Q: What chemical problem does this site pose?

A: The target, a putative histone acetyltransferase-related protein from Hyphomicrobiales, presents a strand edge and a hydrophobic patch bordered by charges. A minibinder must satisfy exposed backbone groups and cover the patch while accommodating those charges. Every structure and outcome here is computed, not measured.

Q: The target sequence is MSVLLGADDQLLGFYAVNAHSVDYAELPKKYARTRPSHSSIPAAFISMIGVDQRFQGNGLGGILLVDALKKLARASETLGIAVVLMDVLDCGNEEATKRRLALYTGYGFSKLENAPLRLFLPIQDARALLI

The starting binder, our first template, is QAFKIRALDPEEFAELMEANKNNLSILLRIFKAFAQEAAAESGSKDPVFRRVFRIVRKLLRKALKKTGDPDAFDEVIEEFEEAAR

Folding the sequences together gives this model.
Amino acid sequence: MSVLLGADDQLLGFYAVNAHSVDYAELPKKYARTRPSHSSIPAAFISMIGVDQRFQGNGLGGILLVDALKKLARASETLGIAVVLMDVLDCGNEEATKRRLALYTGYGFSKLENAPLRLFLPIQDARALLI
Amino acid sequence: QAFKIRALDPEEFAELMEANKNNLSILLRIFKAFAQEAAAESGSKDPVFRRVFRIVRKLLRKALKKTGDPDAFDEVIEEFEEAAR
């Protein structure tokens, strides 16, 4: 678990990453059509990302997201990670949810076909943040 | 303003949650995140994850009881039960 702390070690936000696998059938066809149907794709999941509601709208979600993606991109140099997965939590503030969706899609995340709040990013796009 | 990102082990995170037990905003956000992770294949079976989840849920219940709105907790729980399916 990684936490974002303010000047007085105030907890402002958080994220977690874990290892995951995804079946090709869960991805859009352009990523699945060239692989055997029994193959799983190694993935990393940004499972728990969020910012204290009182501090939303100040770019802290982007700081957390970039840190998570850089961590996963570096891990992918020695691990077989093909995609990054994440879910967008509905925190009861629709405007904040829309801003987070816009932030994530701005980094190249795409929605899964039947899970509009689940997003994926090819690992090469995360590696581009390291350059 | 200066801020930093730190990696915490589960015990350090649980202690941080106890230190923030009066911060309903962050507890709610974390509980929603944990409920959604519990719906994922990898998160719901980890003993450490489940321990931290129980702590956060307990703290959230206590904070919501202080508001005097008994329906607020049920609404939060219904939302997370749907996400956890």
């Amino acid at each position: 678990m990684s936490v974002l702390l303010g000047a007085d070690d105030q907890l402002l936000g958080f994220y977690a990453v874990n290892a995951h696998s995804v079946d090709y059938a869960e991805l859009p066809k352009k990523y699945a059509r060239t692989r055997p149907s029994h193959s799983s794709i190694p993935a990393a999941f940004i499972s728990m990302i969020g910012v204290d509601q009182r501090f939303q709208g100040n770019g802290l979600g982007g700081i957390l997201l970039v840190d998570a993606l850089k961590k996963l991109a570096r891990a992918s140099e020695t691990l077989g990670i093909a995609v990054v997965l994440m879910d967008v939590l509905d925190c009861g503030n629709e405007e904040a949810t829309k801003r987070r969706l816009a932030l994530y899609t701005g980094y190249g995340f795409s929605k899964l076909e039947n899970a509009p709040l689940r997003l994926f990013l090819p690992i090469q796009d995360a590696r581009a943040l390291l350059i | 303003q200066a801020f930093k990102i730190r990696a915490l082990d589960p015990e350090e995170f649980a202690e941080l949650m106890e230190a923030n037990k009066n911060n309903l905003s962050i507890l709610l956000r974390i509980f929603k995140a944990f409920a959604q992770e519990a719906a994922a294949e990898s998160g719901s079976k980890d003993p450490v994850f489940r321990r931290v989840f129980r702590i956060v849920r307990k703290l959230l219940r206590k904070a919501l009881k202080k508001t005097g709105d008994p329906d607020a907790f049920d609404e939060v729980i219904e939302e997370f039960e749907e996400a956890a399916r």

The opening round changes the binder's isoleucine 5 to methionine, serine 25 to glutamine and arginine 29 to asparagine. Ile5 touches target Leu4 and Asp67; Ser25 and Arg29 hydrogen-bond to target Asp52 and the Ile49 backbone, respectively. Does this weaken or strengthen binding?

A: It weakens predicted binding. No reliable pose emerges, so no single edit can be blamed.

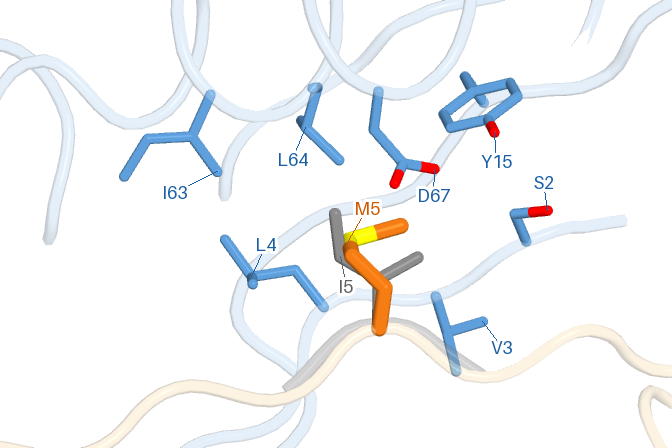
Isoleucine 5 to methionine near target Leu4 and Asp67, with the old side chain gray, the new orange and the target blue. Throughout, dashed lines are the polar contacts of just the one model drawn; the text follows the consensus of the predictions, so the two can differ.

Q: Would glutamate 37 to threonine be worth keeping? Glu37 hydrogen-bonds to target Asn18 and Ser47 and rests against Met48.

A: Yes, predicted binding improves, and this becomes the template. Thr37 hydrogen-bonds to the target's Ser47 backbone. A short, neutral side chain may cost less to bury here than a carboxylate.

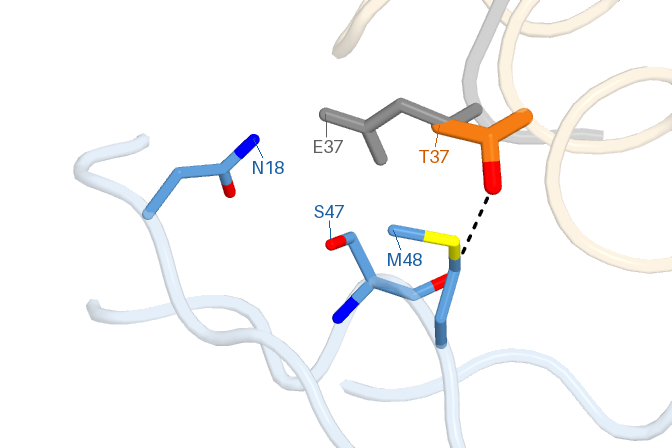
Glutamate 37 to threonine beside target Asn18, Ser47 and Met48.

Q: Is a variant with leucine 8 to glutamine, phenylalanine 13 to valine and isoleucine 26 to methionine worth synthesizing? Leu8 and Phe13 contact target Met1 and Val3; Ile26 meets target Leu11, Phe14 and Asp52.

A: No, it is predicted to bind far worse, without a dependable pose. Together the edits probably disrupt hydrophobic packing.

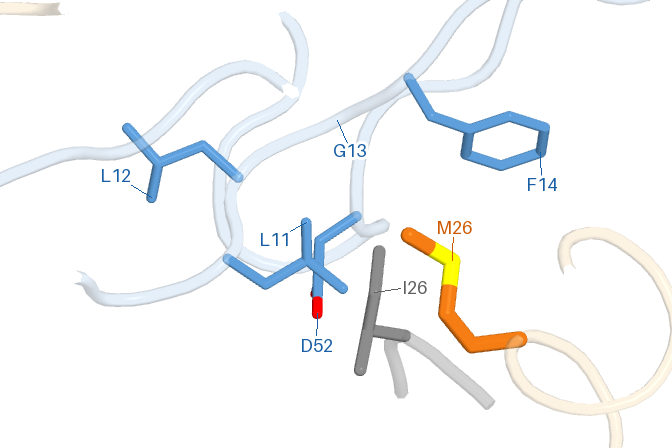
Isoleucine 26 to methionine near target Leu11, Phe14 and Asp52.

Q: What about arginine 6 to histidine with isoleucine 26 to lysine? Arg6 pairs backbone to backbone with target Val3, and Ile26 covers target Leu11 and Phe14.

A: Predicted binding weakens sharply, and placement is uncertain. Burying lysine's charge against hydrophobic residues is a plausible cause, though it isn't isolated.

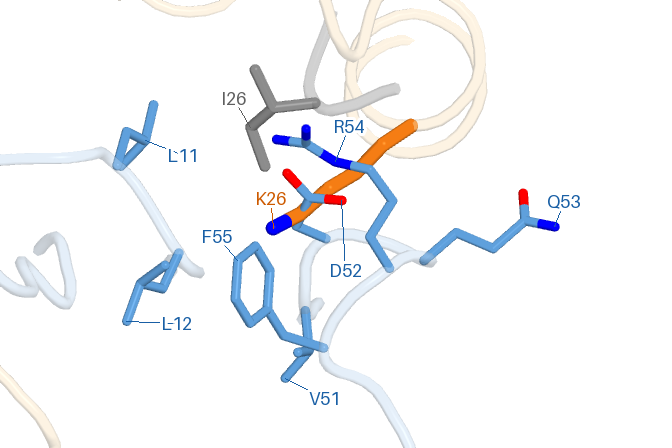
Isoleucine 26 to lysine, overlaid on the earlier pose, near target Leu11 and Asp52.

Q: Asn23, in a binder loop, hydrogen-bonds to target Arg54. Is asparagine 23 to arginine worth adopting?

A: No, predicted binding declines. Arg23 touches target Gln10, hydrogen-bonds to the Leu11 backbone and forms a salt bridge with Asp52. These attractive contacts don't explain the decline.

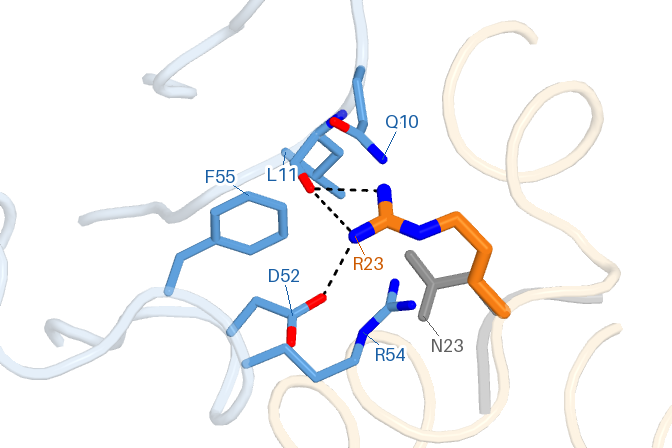
Asparagine 23 to arginine among target Gln10, Leu11, Asp52 and Arg54.

Q: Should I synthesize alanine 2 to histidine, lysine 4 to histidine and leucine 8 to tryptophan together? Ala2 grazes target Leu5 and Gly6, Lys4 forms a salt bridge with target Asp9, and Leu8 lies against target Val3.

A: No, expected binding is much worse, with no trustworthy pose. Losing the charge pair or crowding the paired strands could be responsible.

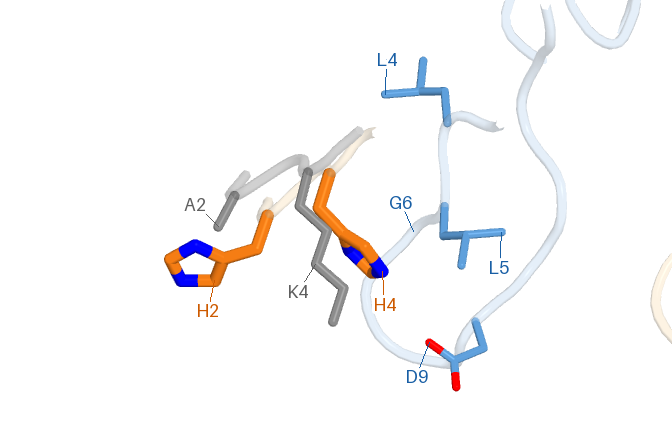
Lysine 4 to histidine and alanine 2 to histidine near target Leu5, Gly6 and Asp9.

Q: Phe3, just before the binder's strand, nestles against target Leu4, Leu12 and Leu60. Does phenylalanine 3 to methionine weaken or strengthen binding?

A: Neither; the prediction is steady, and the template stays. Met3 reaches the same leucines, suggesting that a ring is unnecessary.

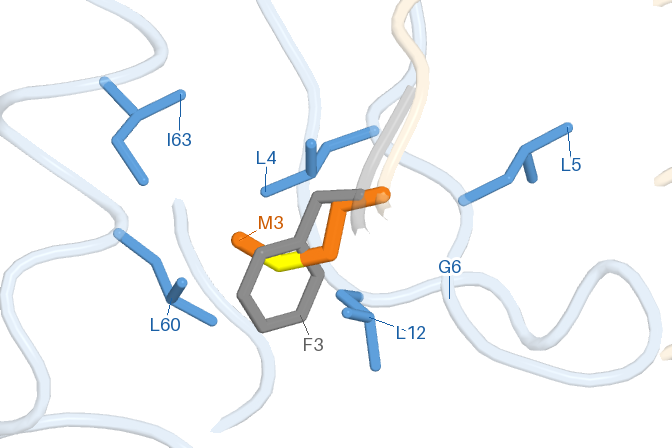
Phenylalanine 3 to methionine beside target Leu4, Leu12 and Leu60.

Q: Would glutamine 36 to proline with leucine 64 to phenylalanine be worth keeping? Gln36 touches target Leu89, while Leu64, in the binder's third helix, has no lasting target contact.

A: No, computed binding declines and the pose is unresolved. Proline may distort the second helix, or phenylalanine may strain the binder's own packing.

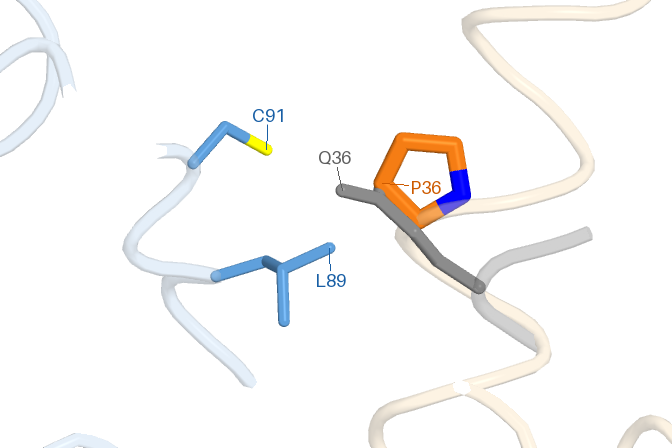
Glutamine 36 to proline near target Leu89 and Cys91.

Q: Is alanine 2 to leucine with phenylalanine 13 to histidine worth making? Ala2 brushes target Leu5 and Gly6; Phe13, on the first helix, covers target Met1 and Val3.

A: No, it is predicted to bind far worse, with no convincing pose. Histidine may be too polar here, though leucine could contribute.

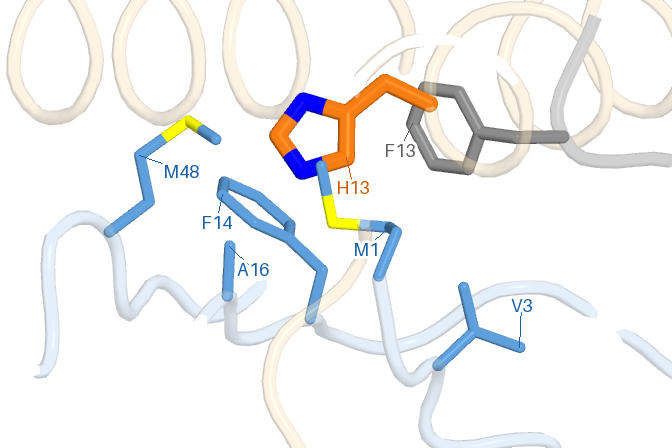
Phenylalanine 13 to histidine, overlaid on the earlier pose, near target Met1 and Val3.

Q: How do phenylalanine 3 to histidine and arginine 6 to glutamate affect binding? Phe3 contacts the target's leucine cluster, and Arg6 pairs with the target's Val3 backbone.

A: Predicted binding holds steady, so neither is kept. His3 retains only target Leu4, while Glu6 preserves the pairing and touches target Leu5. Backbone bonding probably explains why a charge reversal is tolerated.

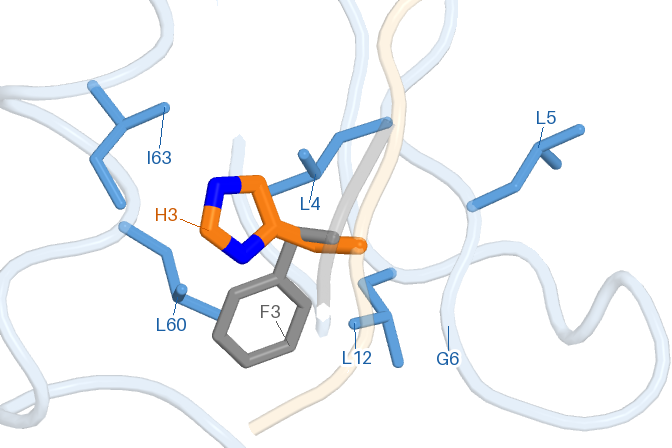
Phenylalanine 3 to histidine beside target Leu4, Leu12 and Leu60.

Q: Would alanine 7 to valine, asparagine 20 to leucine and arginine 29 to isoleucine be worth adopting? Ala7 skims target Met1, Ser2 and Lys71, and Asn20 skims Leu11. Arg29 contacts target Phe14 and the Ile49 backbone, near Arg100.

A: No, predicted binding falls steeply, leaving no reliable pose. The added hydrophobic groups may suit these partly polar surroundings poorly.

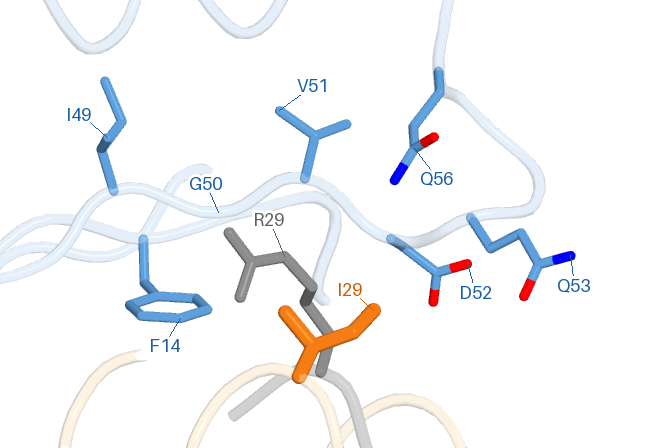
Arginine 29 to isoleucine near target Phe14 and Ile49.

Q: Should I make alanine 2 to isoleucine, isoleucine 5 to valine and asparagine 23 to glutamine together? Ala2 grazes target Leu5 and Gly6, Ile5 meets target Leu4 and Asp67, and Asn23 hydrogen-bonds to target Arg54.

A: No, expected binding is much worse. The edits are fairly modest, and without a dependable pose the cause is unclear.

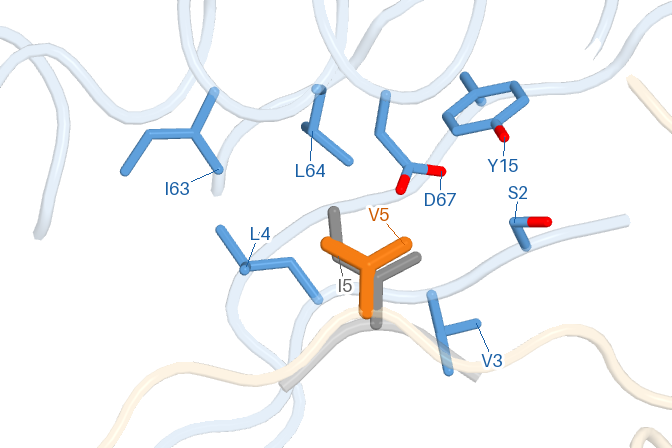
Isoleucine 5 to valine near target Leu4 and Asp67.

Q: Does lysine 4 to arginine with arginine 29 to glutamate weaken or strengthen binding? Lys4 pairs with target Leu5 and Asp9; Arg29 lies on target Phe14, close to Arg100.

A: It greatly strengthens predicted binding, giving a new template. Arg4 keeps lysine's contacts. Glu29 touches target Phe14 and Val51 and forms a salt bridge with Arg100. Turning repulsion into attraction is the likely reason, although neither edit is tested alone.

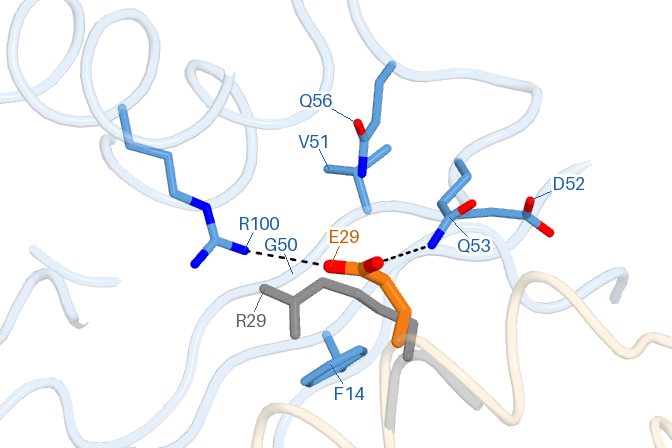
Arginine 29 to glutamate near target Phe14, Val51 and Arg100.

Q: Would arginine 6 to glutamate with leucine 28 to valine be worth keeping? Arg6 pairs with the target's Val3 backbone; Leu28 just reaches target Gln53.

A: No, predicted binding declines. Both contacts persist and Glu6 touches target Leu5, but binder Glu29 loses its salt bridge to target Arg100. That loss may matter, though which edit causes it is unclear.

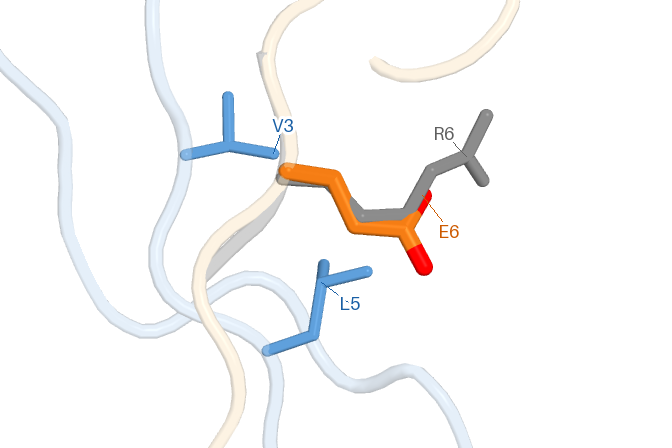
Arginine 6 to glutamate beside target Val3 and Leu5.

Q: Is combining asparagine 23 to arginine, alanine 33 to histidine and phenylalanine 49 to threonine worthwhile? Asn23 hydrogen-bonds to target Asp52 and Arg54, Ala33 touches target Phe14 and Met48, and Phe49 also meets Met48.

A: Yes, predicted binding improves, and all three enter the template. Arg23 again engages target Gln10, Leu11 and Asp52, while Thr49 leaves the interface. His33 extends to target Ile49, Gly50 and Leu89, hydrogen-bonding to the Ile49 backbone. It may fill space that alanine leaves empty, but the credit is shared, and Arg23 alone fares worse on an earlier template.

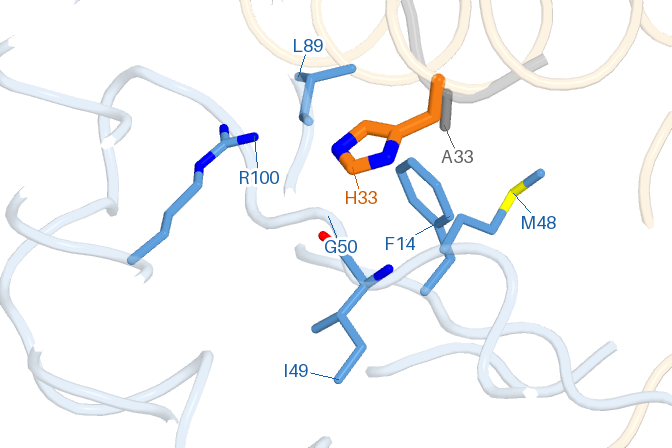
Alanine 33 to histidine among target Phe14, Met48, Ile49, Gly50 and Leu89.

Q: Arg6 pairs with target Val3 and leans on Leu5. Does arginine 6 to valine weaken or strengthen binding?

A: Neither, by prediction, so arginine stays. Val6 loses the Leu5 contact but keeps the backbone bond, which again seems to be what matters.

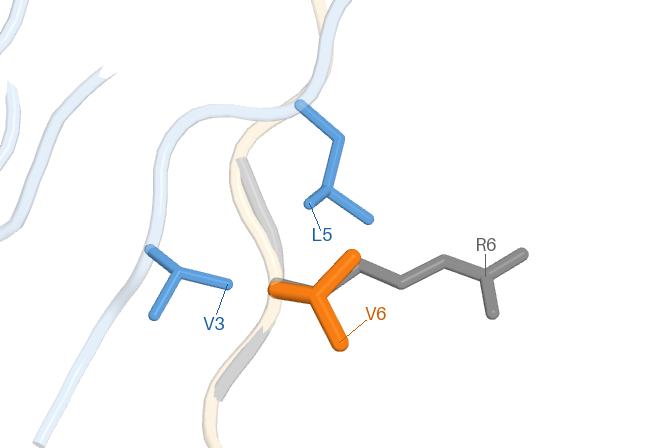
Arginine 6 to valine beside target Val3 and Leu5.

Q: Would alanine 7 to threonine, phenylalanine 34 to leucine and threonine 67 to arginine be worth adopting? Ala7 brushes target Met1 and Ser2, Phe34 covers target Met1 and Met48, and Thr67 has no stable target contact.

A: No, predicted binding drops sharply. Thr7 hydrogen-bonds to target Ser2 and Lys71, and Arg67 stays clear, but Leu34 loses target Met1. Binder Asn20 and Ser25 also lose hydrogen bonds to the target's backbone. Those losses may outweigh the gains.

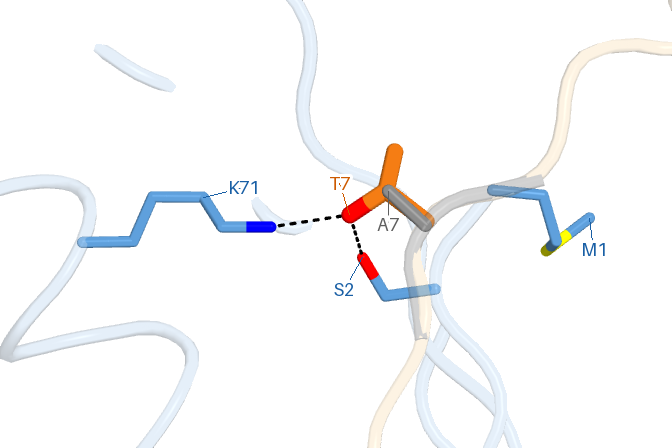
Alanine 7 to threonine near target Met1, Ser2 and Lys71.

Q: Which design is best overall?

A: The template carrying Arg4, Arg23, Glu29, His33, Thr37 and Thr49. It has a confidently modelled interface and is predicted to bind far better than the start. Its sequence is QAFRIRALDPEEFAELMEANKNRLSILLEIFKHFAQTAAAESGSKDPVTRRVFRIVRKLLRKALKKTGDPDAFDEVIEEFEEAAR

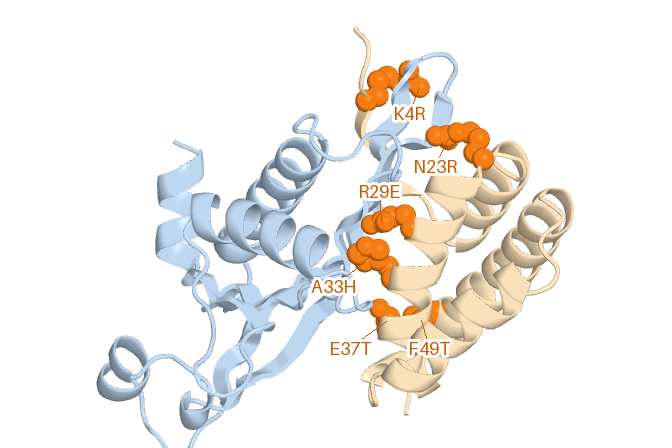
The final complex, target pale blue and binder pale orange, with side chains that differ from the start as orange spheres.

Q: What does this target want from a binder?

A: The predictions favor a strand whose positions 4, 6 and 8 pair with the backbone of target Leu5, Val3 and Met1, with a positive side chain at 4 facing Asp9. Binder positions 3 and 6 tolerate variety. Hydrophobic Ile5, Leu8, Phe13, Ile26 and Phe34 appear worth preserving, although that evidence comes from combined edits.

On the second helix, the predictions favor glutamate at 29 opposite target Arg100, histidine at 33 against target Phe14 and Ile49, and a short polar threonine at 37. Arginine at 23 is favored only alongside other edits. They suggest avoiding like charges near target Arg100, polar replacements on the hydrophobic patch, proline in the contact helix, and new hydrogen bonds gained at the expense of existing packing.